# Shaping a minibinder for a baseplate J/gp47 family protein

How does a small protein hold a surface that is part backbone and part grease? The site on this baseplate J/gp47 family protein from Aestuariirhabdus haliotis offers a strand edge with hydrogen-bonding groups to satisfy, flanked by nonpolar side chains on a helix and nearby loops. A binder has to fit both at once.

Target sequence: ELLDEVFQTLNADEVRPLTDELTVKACRIINYDVHAKLYLYEGPDAEVVKEASVSAVSDYVRNHHLLGNDITLSGLYAALHQPGVQRVELITPTHSIQVANQEAAWCQSVEVTLGGVDE

Starting binder, 73 residues: SFEMNMMAREDIATFLIVYFPGGEQIPMTVTMRFRRRGGGEDEEEELRRRRERERRRIRRRLSELFDEIDRRQ

Predicted structure:
Amino acid sequence: ELLDEVFQTLNADEVRPLTDELTVKACRIINYDVHAKLYLYEGPDAEVVKEASVSAVSDYVRNHHLLGNDITLSGLYAALHQPGVQRVELITPTHSIQVANQEAAWCQSVEVTLGGVDE
Amino acid sequence: SFEMNMMAREDIATFLIVYFPGGEQIPMTVTMRFRRRGGGEDEEEELRRRRERERRRIRRRLSELFDEIDRRQ
Repeated sequence: ELLDEVFQTLNADEVRPLTDELTVKACRIINYDVHAKLYLYEGPDAEVVKEASVSAVSDYVRNHHLLGNDITLSGLYAALHQPGVQRVELITPTHSIQVANQEAAWCQSVEVTLGGVDE
Repeated sequence: SFEMNMMAREDIATFLIVYFPGGEQIPMTVTMRFRRRGGGEDEEEELRRRRERERRRIRRRLSELFDEIDRRQ
């Protein structure tokens, strides 16, 4: 099995000198998508502002591909709310995602669109 | 293809690996505990450096392994 192959490969002598214990286990993934609309202040740089928000939220979700790391709505809002953004409409997720120690959240896609100038 | 993230503290390192053969996710964790025993201040710094080198070596070994597994597909 794949997990056994990983274990056997790492259990070779060249890995063991500093390692007391090696464990290979399956874990669970909680998949989610980020879908948001940005409402920007009036200005000529709309695409630059959007790209900054996409970059920041993409970093946020990648940095949270870890065990036991919750995805919080506040974290997503903070990443999306870059200079030039008036407000963020977060379509998904609609609630924070609680992640157990043996689980990891995994962002499958990020979709950020412009919703228009101030409502 | 695969993605791997490391979480490490002092004498424990955990790699979260998600392997994507044809789009299906196969998630796993690899956890290792390093030996603690060292003597004196100089040996503790040397142990820390050895642990860092070992973490990098294992990351490289895992990457090579999953690259090979991908090629077999």

All structures here are computed, and every gain, loss or tie in binding is a prediction rather than a measurement. Each step mutates the running best and is compared with it. Target residues are labelled as such; all others belong to the binder.

## The binder's sheet

Q: P27, in the third strand, pairs its backbone with target C27 and rests against target C27 and I29. What does P27→L do?

A: The design ranks far worse. Leucine keeps the same contacts, so they do not explain the drop. A longer side chain may be hard to accommodate here.

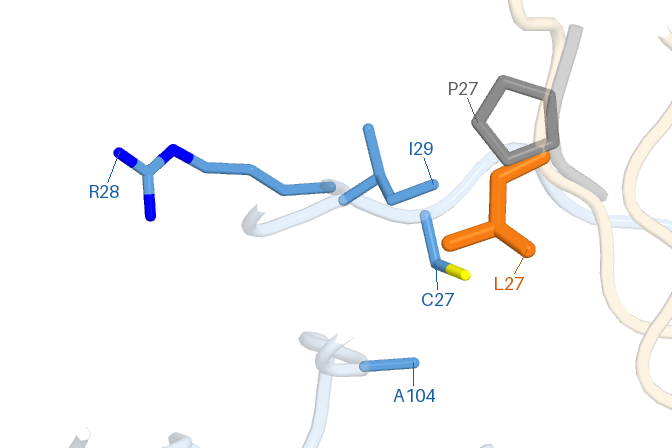
P27→L near target C27 and I29, with the old side chain gray, the new one orange and target residues blue. Dashes in these pictures mark polar contacts in a single prediction; the discussion ignores those that don't recur across predictions.

Q: T14, in the second strand, only grazes target L67. How does T14→F fare?

A: It ranks far lower. The ring finds no steady partner. Although F15 gains contacts, L16, V18 and Y19 lose theirs with target L66, W106 and L2, respectively, suggesting that the added bulk displaces the strand.

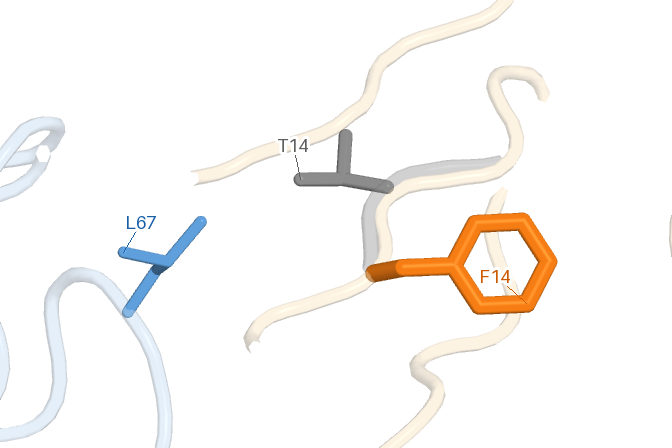
T14→F beside target L67.

## The helix and the rim

Q: L65, on the binder's helix, lies against target V6 and T9. What follows from L65→V?

A: The ranking is about the same. Valine keeps target T9 but no longer reaches target V6, a contact that seems dispensable at this position.

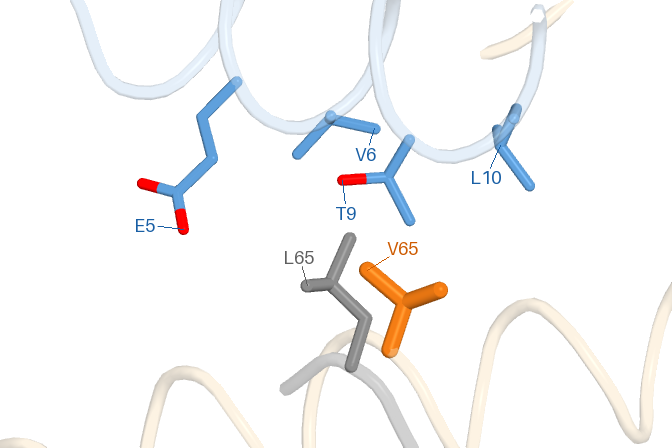
L65→V with target E5, V6, T9 and L10.

Q: Q25, in a loop, hydrogen-bonds to target N31. What about Q25→L?

A: The design ranks level with the running best. Leucine gives up the hydrogen bond and meets target W106 instead, perhaps an even trade of polar for nonpolar contact.

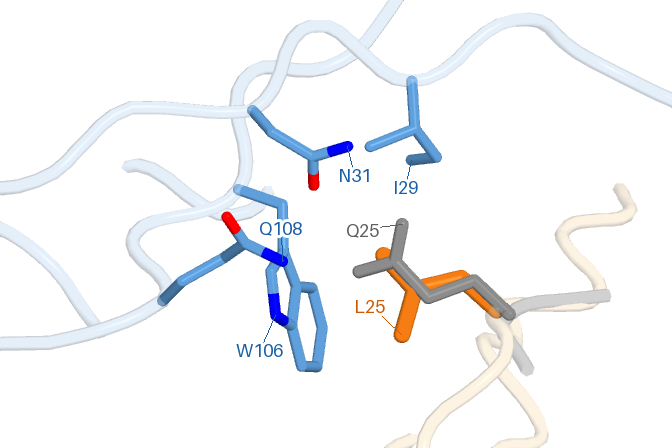
Q25→L near target I29, N31 and W106.

## The paired strand and the helix beside it

Q: T29 pairs its backbone with target K25 and touches target C27 and L67. What happens with T29→S?

A: This ranks better and becomes the running best. Serine keeps the pairing but sheds the side-chain contacts, while L16, M32 and R61 reach target A104, T19 and V15, respectively. A few contacts lapse elsewhere, but removing threonine's methyl group may let the sheet settle more comfortably.

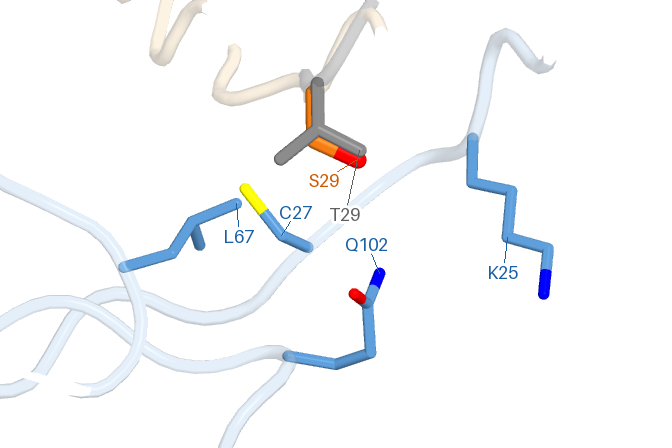
T29→S among target K25, C27, L67 and Q102.

Q: On the helix, L47 has no lasting target contact, L62 meets target L10, and I69 brushes target L2 and E5. How do L47→Y, L62→I and I69→L fare together?

A: The ranking hardly moves, and the mutations are not kept. Each new residue behaves much like the old one. Isoleucine still covers target L10, plausibly because it matches leucine in size and nonpolar character.

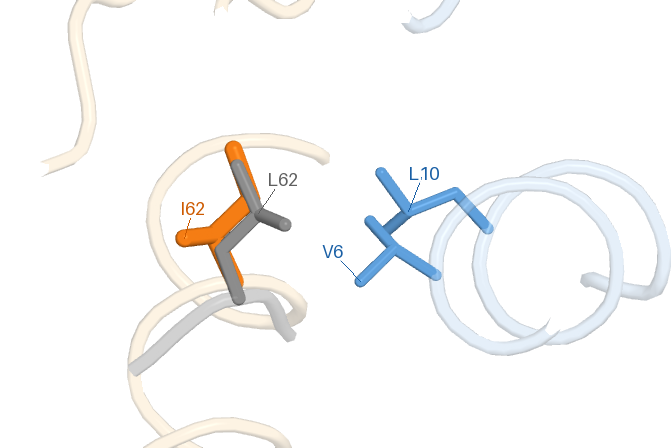
L62→I beside target V6 and L10.

Q: Y19 touches target L2, M28 touches target L2 and L3, and S29 pairs with target K25. What comes of Y19→P, M28→Q and S29→W?

A: The design ranks far worse, and the model cannot place it on the target with confidence. Proline can disrupt a strand, glutamine makes a greasy contact polar, and tryptophan may crowd the pairing. Any of these could be responsible.

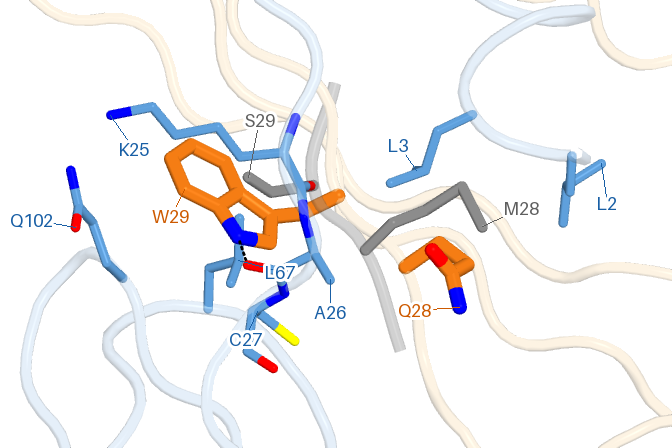
S29→W and M28→Q with target L2, L3, K25, C27 and L67.

Q: L62 sits against target L10. What is the effect of L62→N alone?

A: It ranks much lower. Asparagine scarcely reaches target L10, and I58 loses that residue too. Since isoleucine was tolerated here, the likely requirement is a nonpolar side chain, for which an amide is a poor substitute.

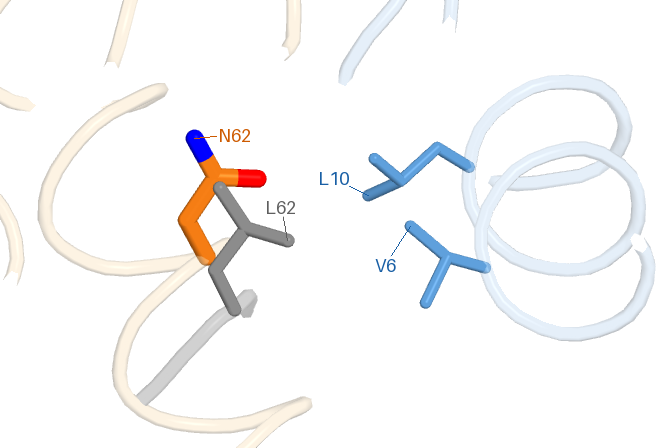
L62→N beside target V6 and L10.

## Across the sheet and along the helix

Q: M7, in the first strand, touches target L66. P27 pairs with target C27 and leans on target C27 and I29, while R51 has no steady partner on the target. What do M7→Q, P27→G and R51→F give?

A: The trio ranks higher and is carried forward as the running best. Q7 lies against target L66 and L67 and hydrogen-bonds to the latter's backbone. G27 keeps the pairing without a side chain, Q25 now reaches target I29, and F51 makes no steady target contact. The new hydrogen bond or the extra room at position 27 may help, but neither is tested alone.

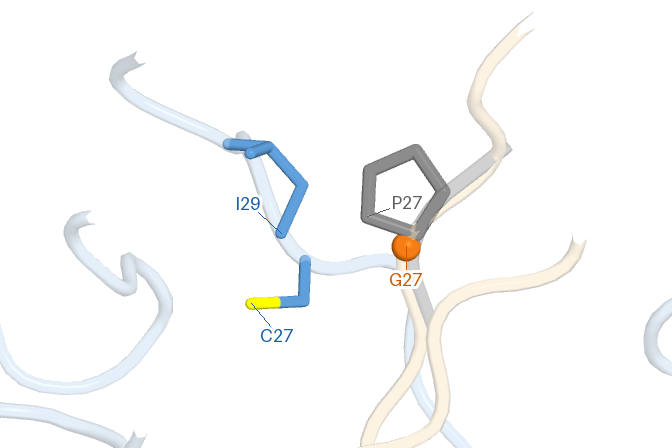
P27→G next to target C27 and I29.

Q: R33 pairs its backbone with target D20 and E21, R61 touches target T9, and F66 touches target V6. How do R33→M, R61→Q and F66→S turn out?

A: They rank far below the running best. M33 preserves the pairing and Q61 shifts to target L10, but S66 loses target V6. Removing the ring from that nonpolar patch is a plausible cause, though the mutations cannot be separated.

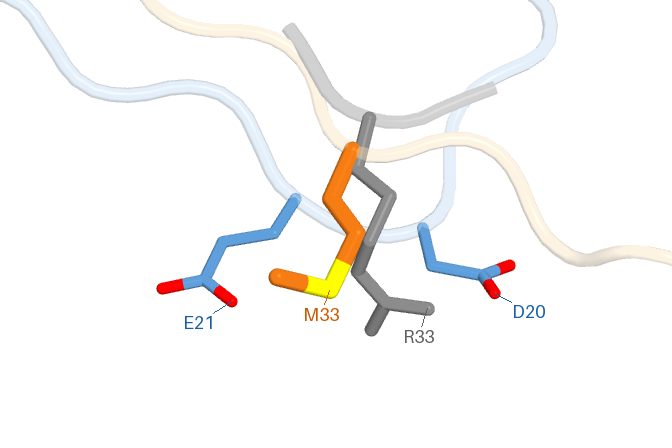
R33→M opposite target D20 and E21.

Q: L16, in the second strand, nestles among target H65, L66, L67, A104 and W106. What does L16→Q do?

A: It ranks far worse. Glutamine retains only target L66 and L67, while T14 and Q25 lose contacts as well. This largely nonpolar hollow probably suits a hydrocarbon side chain much better than an amide that must shed its water.

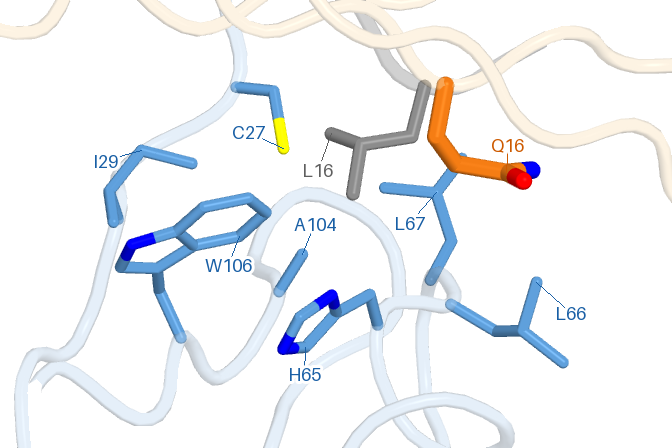
L16→Q among target H65, L66, L67, A104 and W106.

## The strand edge and the charged residues

Q: S29 pairs with target K25, touches target L67 and now hydrogen-bonds to target Q102. V30 meets target L10, and R35 forms a salt bridge with target D20. What follows from S29→A, V30→N and R35→K?

A: The design ranks much lower. A29 loses the bond to target Q102, N30 moves from target L10 to target V24, and K35 forms no salt bridge. Q7 and T14 also let go of target L67. Placing a polar residue at position 30 may be costly, but the blame could be shared.

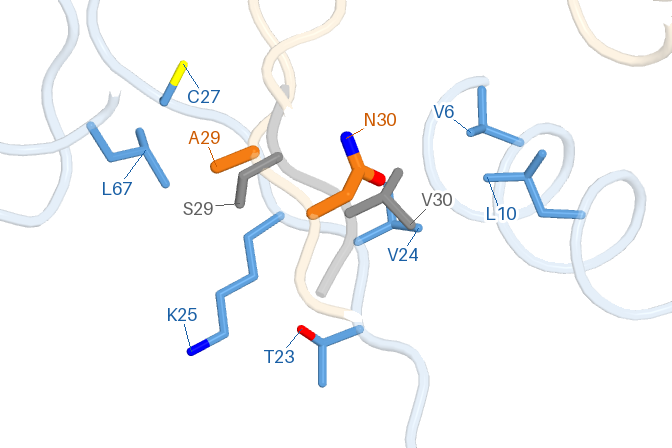
S29→A and V30→N with target L10, V24, K25 and L67.

Q: R33 pairs with target D20 and E21, I69 skims target L2 and E5, and R72 forms a salt bridge with target E5. What about R33→N, I69→H and R72→Q?

A: The ranking holds about steady. N33 keeps the backbone pairing, which evidently does not require arginine. Q72 loses the salt bridge, but H69 touches target L2 and hydrogen-bonds to target E5, possibly compensating.

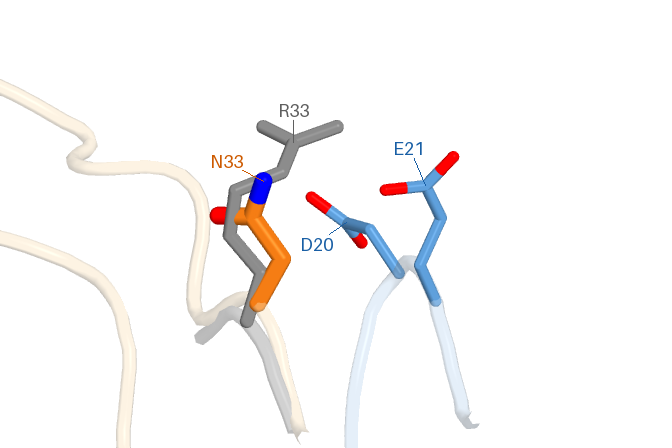
R33→N opposite target D20 and E21.

Q: R57 hydrogen-bonds to the backbone of target L10. How does R57→K compare?

A: It ranks about the same. Lysine makes no lasting target contact, so that hydrogen bond probably contributes little.

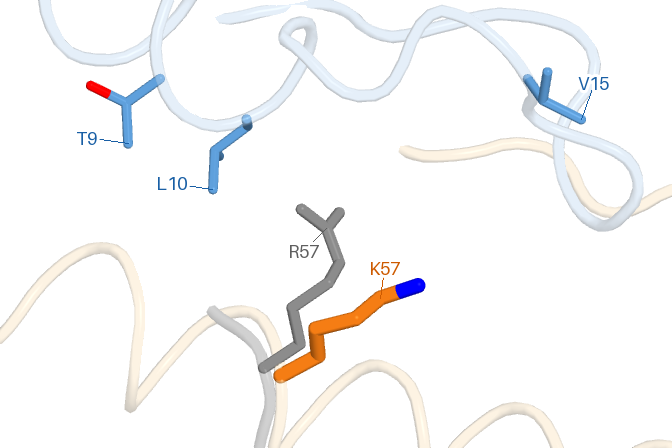
R57→K near target T9, L10 and V15.

## The target's helix and the adjoining loops

Q: M28 lies against target L2, L3 and V6, I58 against target L10, and F66 against target V6. What results from M28→L, I58→V and F66→Y?

A: The design ranks worse. L28 and V58 keep their partners, but Y66 loses target V6 and V18 loses target I29. Tyrosine's hydroxyl may fit poorly in this greasy patch. That would agree with the step containing F66→S, although neither isolates position 66.

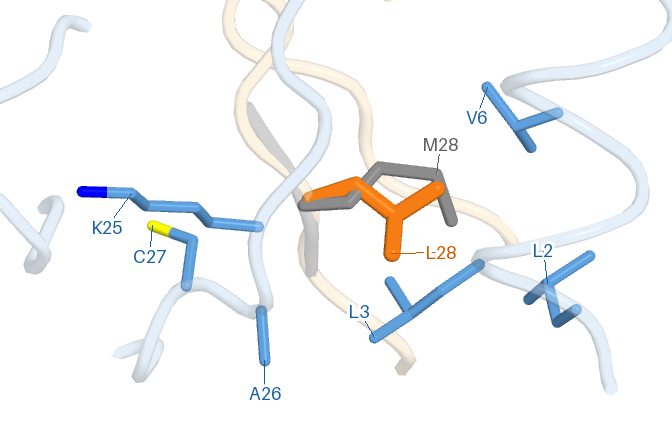
M28→L with target L2, L3 and V6.

Q: F20 touches target W106, R35 forms a salt bridge with target D20, and L65 meets target E5, V6 and T9. How do F20→Y, R35→L and L65→V fare?

A: They rank on a par with the running best, which stays unchanged. Y20 only brushes target W106, and V65 again loses target V6. L35 pairs its backbone with target L18 and rests against target L18, T19 and D20, which may offset the missing salt bridge.

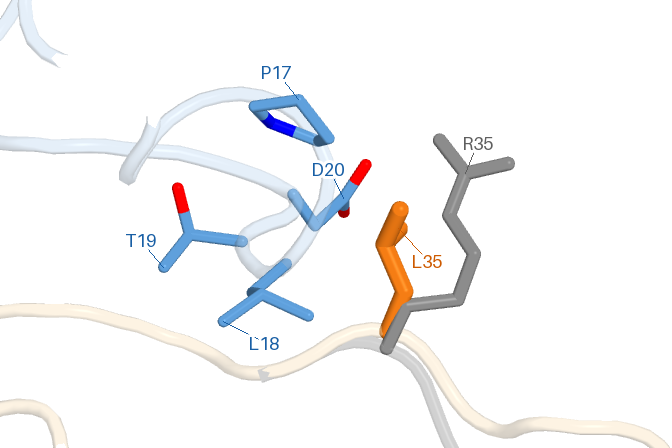
R35→L beside target P17, L18, T19 and D20.

## What this target wants from a binder

The best design overall carries T29→S, M7→Q, P27→G and R51→F. It ranks better than the start, and its interface is predicted with confidence.

Final sequence: SFEMNMQAREDIATFLIVYFPGGEQIGMSVTMRFRRRGGGEDEEEELRRRFERERRRIRRRLSELFDEIDRRQ

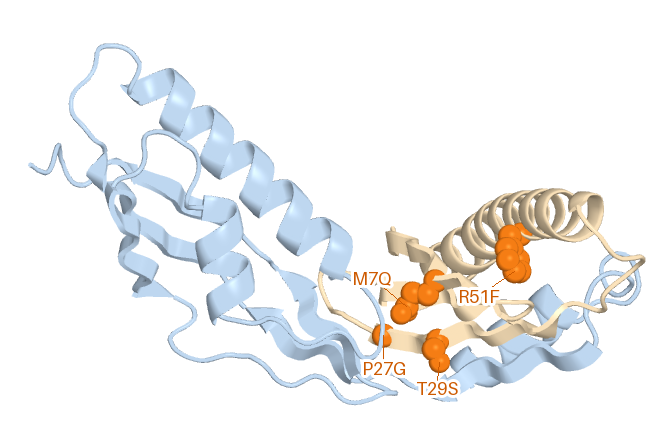
The final complex, with the target pale blue, the binder pale orange and side chains that differ from the start as orange spheres.

The predictions favor a strand whose positions 27, 29, 31 and 33 pair through the backbone with target C27, K25, T23, E21 and D20. Small side chains suit one end: serine at 29 and, less certainly, glycine at 27. Glutamine at 7 may add a useful hydrogen bond to target L67.

Around that strand, the predictions favor nonpolar cover: leucine at 16 in the hollow by target L66, L67 and W106, and leucine or isoleucine at 62 against target L10. Mutations made in groups also hint at keeping V30 and F66 against the target's helix. Positions 25, 33, 35, 57, 65, 69 and 72 accept some substitutions, and the salt bridges look replaceable.

The changes most clearly expected to weaken binding, and so to be avoided, are added bulk at 14 or 27 and polar amides at 16 or 62.